Client: Which surface of the target does the binder cover? The target is an AP2 domain-containing protein from unclassified Euryarchaeota, and the binder is a nanobody.

Target: MELGCGMRAMTVKGREYLYVWHYETRDGRRKQMYDYVGPAGDADARRRAGEALEAYTRRAVDEARRRLQASRIAAMAAGR

Starting nanobody: QVQLVESGGGLVQPGGSLRLSCVASGFTLSRYSVNWFRQAPGKEREFVAGVLPIARLIYYADSVKGRFTVSRDDAKNTVYLQMNSLKPEDTGVYYCKRAGYDDGEELWGQGTQVTVSS

Consultant: It covers a stretch of the target's strands, including K31 through Y36, and a neighboring helical face from R48 to R59. Numbering is sequential along each chain, with no antibody scheme. All structures and outcomes here are computed predictions, and no binding has been measured.

Client: The first variant is R31T/N35P/L57V. In CDR1, R31 rests on target R26 and N35 grazes target Y36; in CDR2, L57 lies against target A52.

Consultant: It is predicted to bind far worse than the start, and the model cannot place it reliably. Proline may disturb the nanobody's strand, but the three effects cannot be separated.

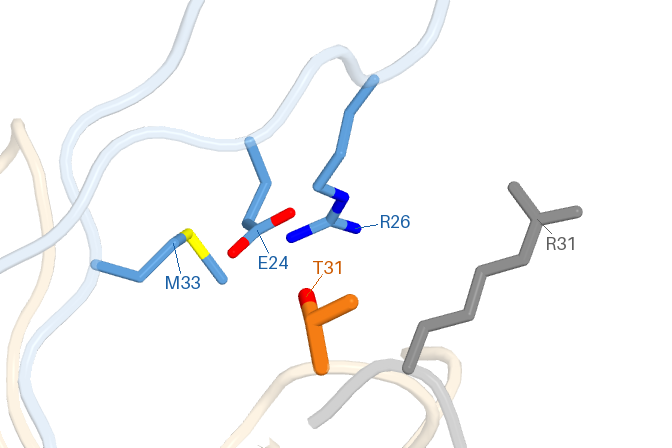
R31T near target E24, R26 and M33, with the old side chain gray, the new one orange and target residues blue. The close-ups each come from a single predicted structure, whose polar contacts are dashed; the discussion ignores those that don't recur across predictions.

Client: What about Y59D? This CDR2 tyrosine leans on target R48 and hydrogen bonds to its backbone.

Consultant: Expect a weaker binder, with no dependable docking. Aspartate probably lacks the reach and broad surface that the ring offers the helix.

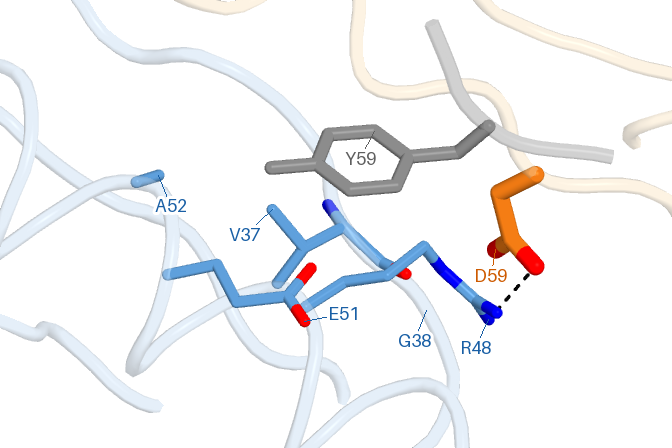
Y59D beside target R48, E51 and A52.

Client: Next is D102G in CDR3. D102 touches target K31 and hydrogen bonds to the backbone of target Q32, including through its own backbone.

Consultant: It is predicted to bind worse. Glycine only skims target Q32 and Y34, and the hydrogen bonds disappear. Its flexibility may loosen the loop's pairing with the strand.

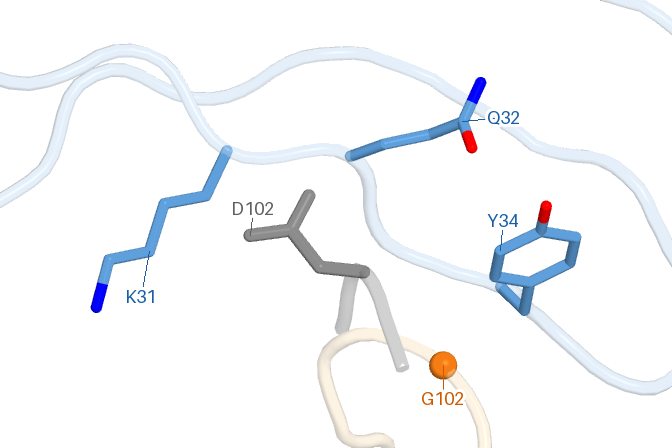
D102G with target K31, Q32 and Y34.

Client: And L52Y, where the CDR2 leucine contacts target D35 and A52?

Consultant: This variant is expected to be a stronger binder and becomes the running best. Tyrosine keeps target D35 but leaves A52. Binder P53 now meets target H22 and E24, and binder L57 reaches target A55, although binder S33 loses target D35. The larger ring seems to reseat CDR2 across strands and helix.

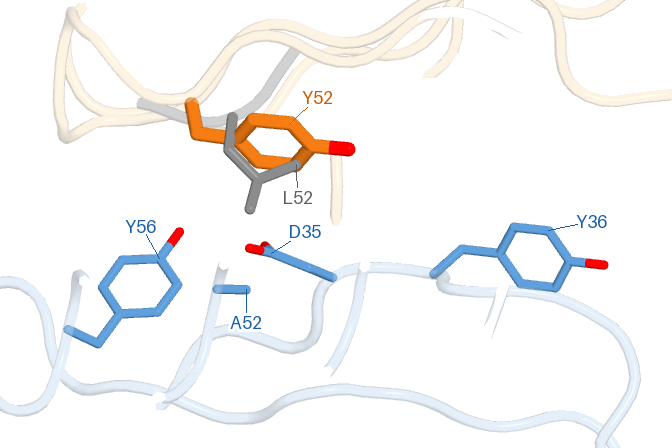
L52Y among target D35, Y36, A52 and Y56.

Client: With Y52 in place, what does K97W do? K97, at the base of CDR3, just brushes target Y36.

Consultant: The prediction is a much weaker binder. Tryptophan does settle against target Y36, but binder N-terminal and CDR3 contacts must be judged together, and binder D102 loses a hydrogen bond to target Q32. The bulk may displace the loop.

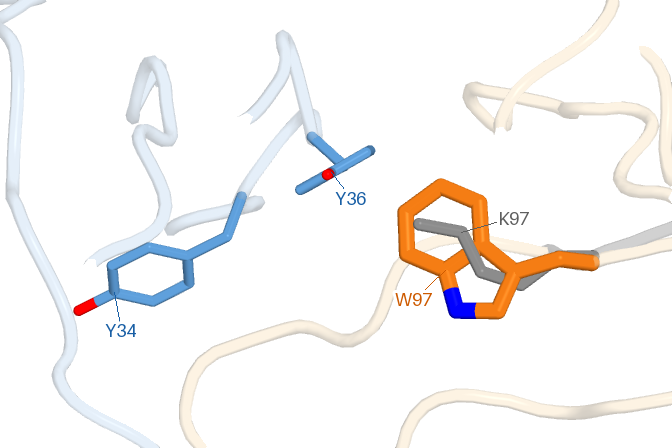
K97W near target Y34 and Y36.

Client: Consider I54L/A99G/D102S. Binder I54 lies against target A55, Y56 and R59, A99 against target M33, and D102 against target K31 and Q32.

Consultant: Together they are predicted to bind far worse. Leucine keeps the same partners, but glycine gives up target M33, and serine retains only the backbone pairing with target Q32. Binder P53 also leaves target H22 and E24. A looser CDR3 is plausible, though no single mutation can be blamed.

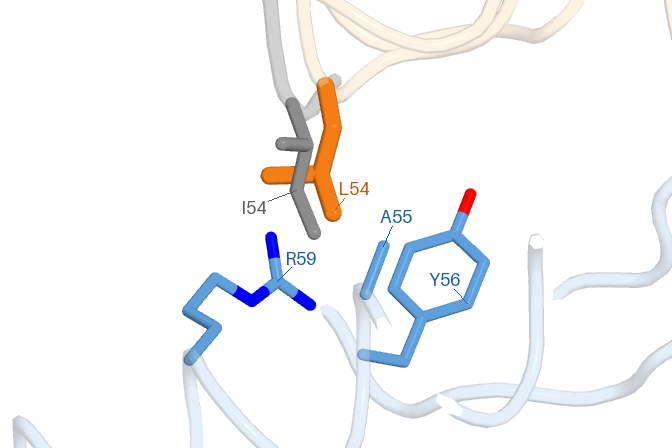
I54L against target A55, Y56 and R59.

Client: How does Y52R fare, replacing the ring that rests on target D35?

Consultant: It is expected to be a far weaker binder, and no trustworthy complex emerges. Arginine could in principle pair with that aspartate, so the position seems to value shape over opposite charge.

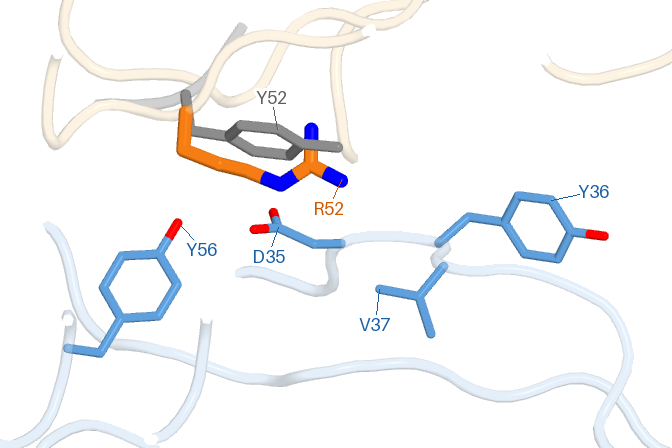
Y52R with target D35, Y36, V37 and Y56.

Client: Then P53S. The CDR2 proline touches target H22 and E24.

Consultant: Binding is predicted to be worse. Serine hydrogen bonds to target Y56 instead, while binder L57 loses that same residue. Proline's rigidity probably helps hold CDR2 in shape.

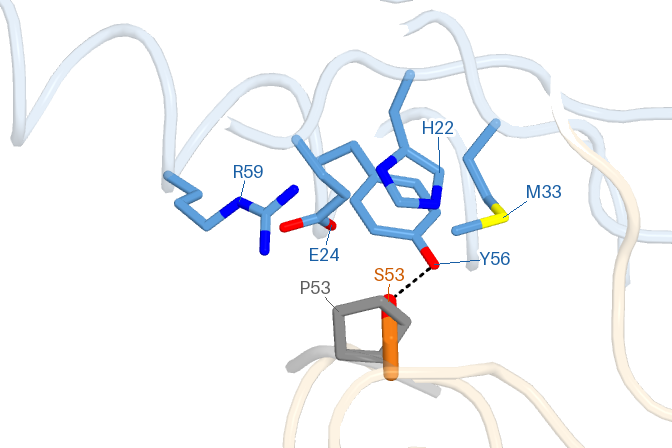
P53S near target H22, E24 and Y56.

Client: What happens with G100W? This CDR3 glycine makes a backbone hydrogen bond with target Y34.

Consultant: A weaker binder is expected. Tryptophan keeps the bond and adds contact with target M10, Y19 and Y34, yet binder P53, L57 and Y59 each lose a target contact. Making room for the ring may shift CDR2.

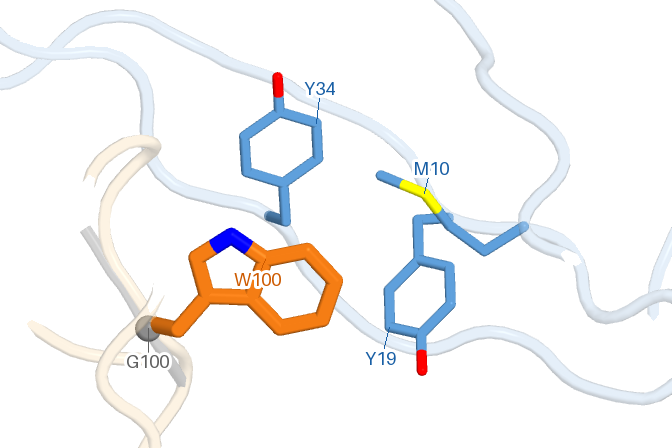
G100W beside target M10, Y19 and Y34.

Client: Now Y52L/L57K/D102G. Y52 sits on target D35, L57 on target A52, A55 and Y56, and D102 on target K31 and Q32.

Consultant: This combination is predicted to bind much worse, with its placement uncertain. It undoes a favorable mutation, repeats an unfavorable one and puts a charge on a nonpolar patch; all three could contribute.

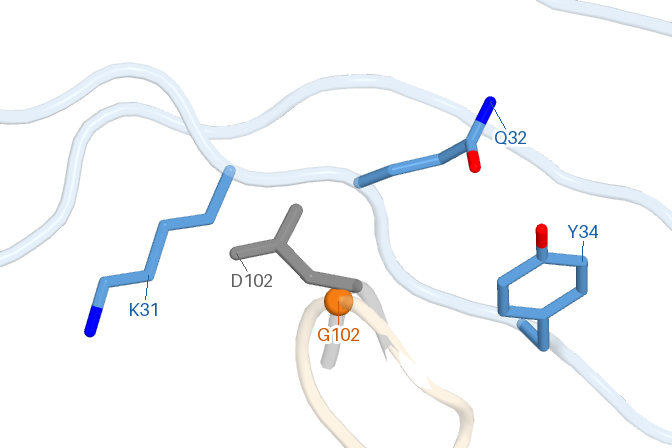
D102G, one of the variant's mutations, near target K31, Q32 and Y34.

Client: And L57Q alone, changing the leucine that covers target A52, A55 and Y56?

Consultant: That too is expected to be a far weaker binder, with no convincing docked structure. Two alanines and a tyrosine ring probably suit leucine's hydrocarbon better than a polar amide.

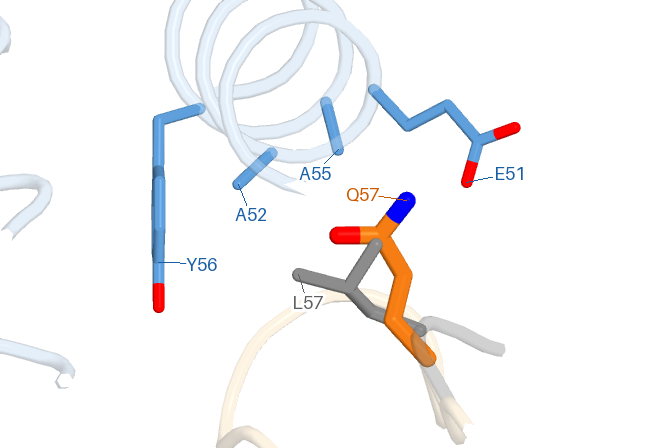
L57Q facing target E51, A52, A55 and Y56.

Client: What of Y101W? The CDR3 tyrosine touches target K31 and M33.

Consultant: It is predicted to bind better and joins Y52 in the running best. Tryptophan spans target E24, R26, K31, Q32 and M33, and binder D103 gains a salt bridge with target K31, though binder Y32 and D102 each shed a contact. The broader ring likely covers the hydrocarbon stems of these long side chains.

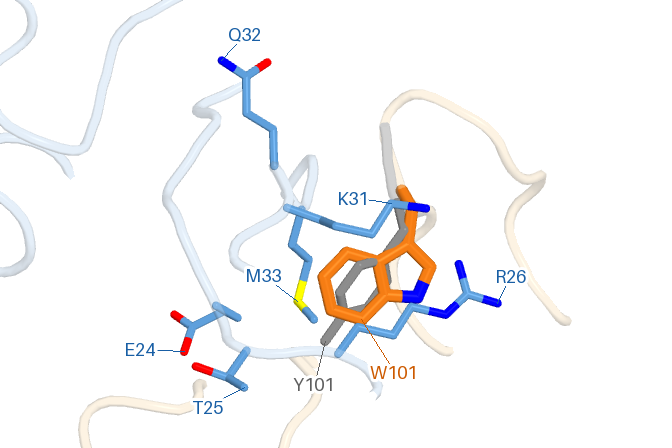
Y101W with target E24, R26, K31, Q32 and M33.

Client: From there, take P53R, again replacing the proline next to target H22 and E24.

Consultant: The variant is predicted to bind far worse. Arginine keeps both partners, forms a salt bridge with target E24 and reaches target M33 and D35. However, binder I54 loses target A55 and R59, and binder Y32 loses target M33. As with serine, new polar contacts apparently cannot replace the loop shape that proline supports.

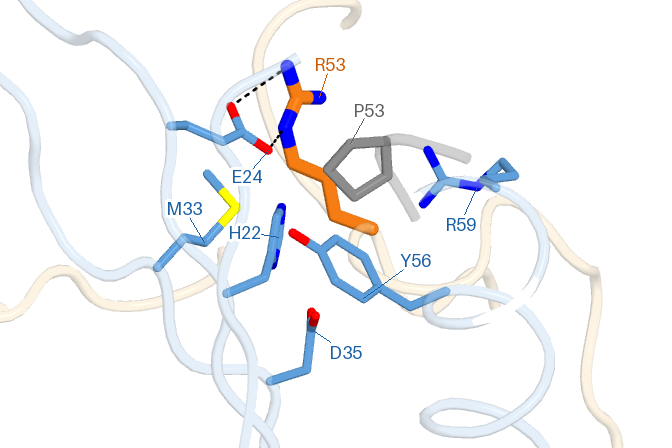
P53R among target H22, E24, M33 and D35.

Client: How about Y32I/D102N/D103N? Binder Y32 contacts target M33, D102 pairs with the backbone of target Q32, and D103 has salt bridges to target R26 and K31.

Consultant: This is expected to be a stronger binder, so all three enter the running best. Isoleucine keeps target M33, N102 keeps the backbone bond, and N103 has no lasting target contact. Binder F47 gains target Y36, and binder I54 trades target A55 for E24. The contacts do not clearly explain the gain or assign credit, but those salt bridges appear dispensable.

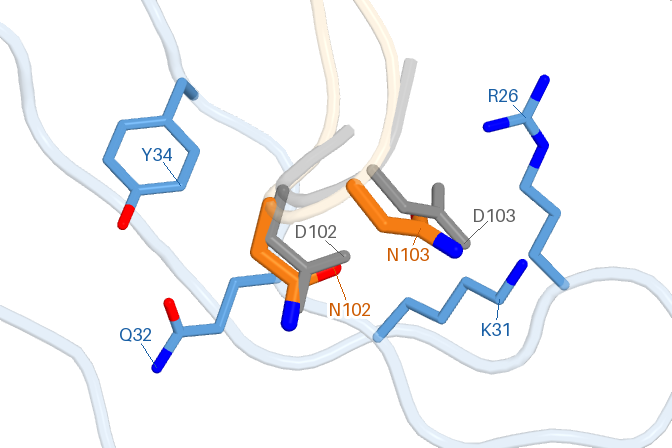
D102N and D103N near target R26, K31, Q32 and Y34.

Client: Next comes Y59S. The tyrosine now lies along target R48 and E51 and hydrogen bonds to E51.

Consultant: Much worse binding is predicted. Serine preserves a hydrogen bond to target E51 but loses the packing, and binder I32 and N35 lose target M33 and Y36, respectively. The ring's surface seems to matter beyond its hydroxyl.

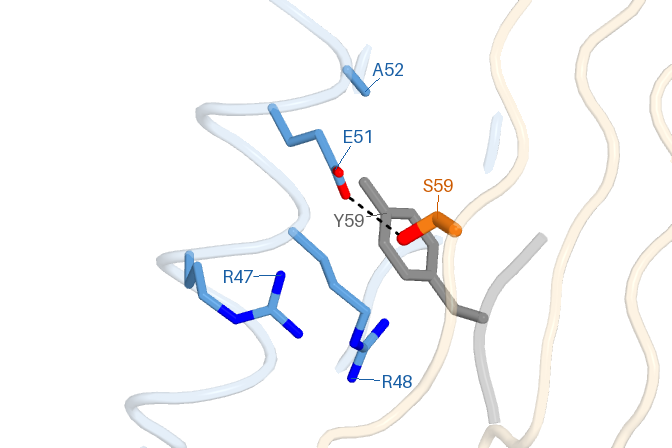
Y59S beside target R48, E51 and A52.

Client: And L57I/Y59Q/A99P? L57 touches target A52, Y59 target R48 and E51, and A99 target M33.

Consultant: They are expected to make a far weaker binder, which the model cannot dock with confidence. Losing the ring fits the other results at binder position 59, but isoleucine's branching or proline's backbone restriction could also contribute.

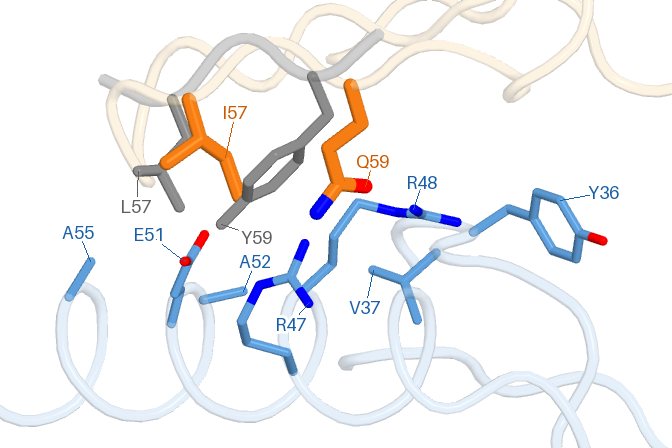
Y59Q and L57I near target R48, E51, A52 and A55.

Client: What does R98K do? This CDR3 arginine sits close to target R26, another positive charge.

Consultant: It is predicted to bind about as well as the running best, which keeps R98. Lysine makes no persistent target contact, and binder I32 loses target M33. Any relief from repulsion may be small or offset.

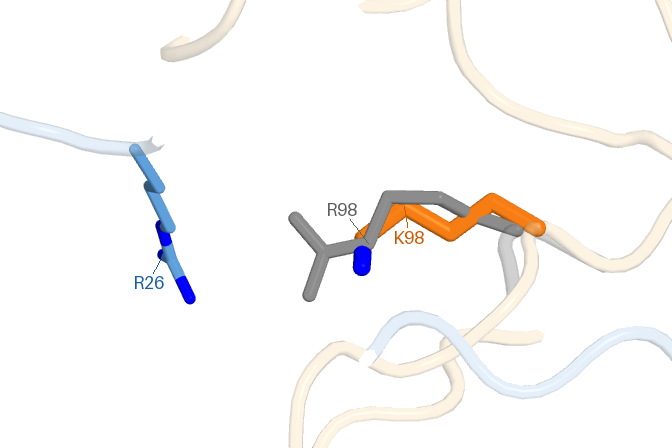
R98K near target R26.

Client: What about Y59R, in place of the ring along target R48 and E51?

Consultant: A much weaker binder is expected, with no reliable binding arrangement. Arginine might attract target E51, but it could also repel target R48, and like the other replacements it has no aromatic ring.

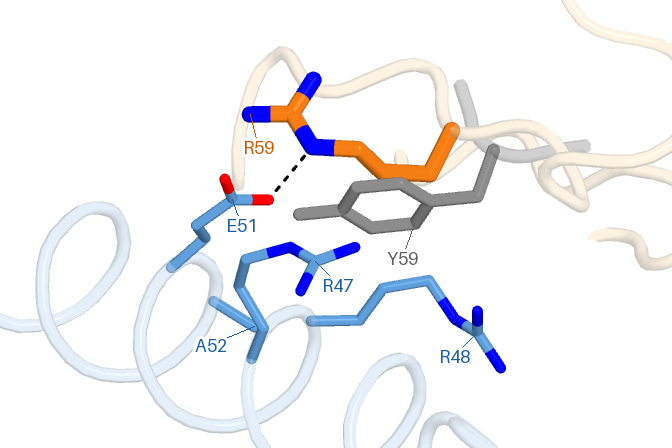
Y59R with target R47, R48, E51 and A52.

Client: Consider Y52L/R98Y/G100A. Y52 touches target D35 and hydrogen bonds to the backbone of target Y36, R98 is near target R26, and G100 pairs with target Y34.

Consultant: It is predicted to bind far worse, and its position on the target is unresolved. Reversing the favorable tyrosine may hurt, as may crowding at binder position 100, but this variant isolates neither.

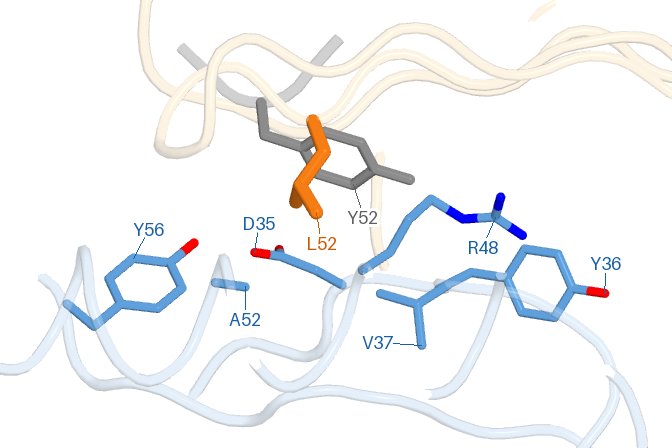
Y52L among target D35, Y36, A52 and Y56.

Client: Which design is best overall?

Consultant: The one carrying Y32I/L52Y/Y101W/D102N/D103N. It is predicted to bind far better than the start, though its modelled interface is only moderately confident.

Final nanobody: QVQLVESGGGLVQPGGSLRLSCVASGFTLSRISVNWFRQAPGKEREFVAGVYPIARLIYYADSVKGRFTVSRDDAKNTVYLQMNSLKPEDTGVYYCKRAGWNNGEELWGQGTQVTVSS

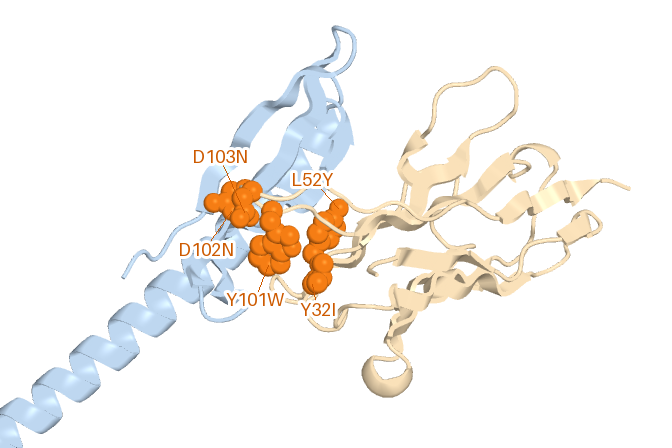
The whole final complex, with the target pale blue, the binder pale orange and side chains that differ from the start as orange spheres.

Client: So what does this target want from a binder?

Consultant: The predictions favor broad rings in specific places: tyrosine at binder position 52 against target D35, tyrosine at 59 along target R48 and E51, and tryptophan at 101 over target E24, R26 and K31 through M33. In CDR2 they also favor proline at 53 and nonpolar leucine at 57, facing target A52. In CDR3 they favor backbone pairing with target Y34 and Q32, using glycine at binder position 100 and aspartate or asparagine at 102.

They argue against tryptophan at binder positions 97 and 100, glycine at 102, glutamine at 57, and arginine at 52, 53 or 59, even with an acidic target residue nearby. An added contact or salt bridge is a poor guide by itself; the predictions favor side chains that fit while leaving the binder seated on both the strands and the helix.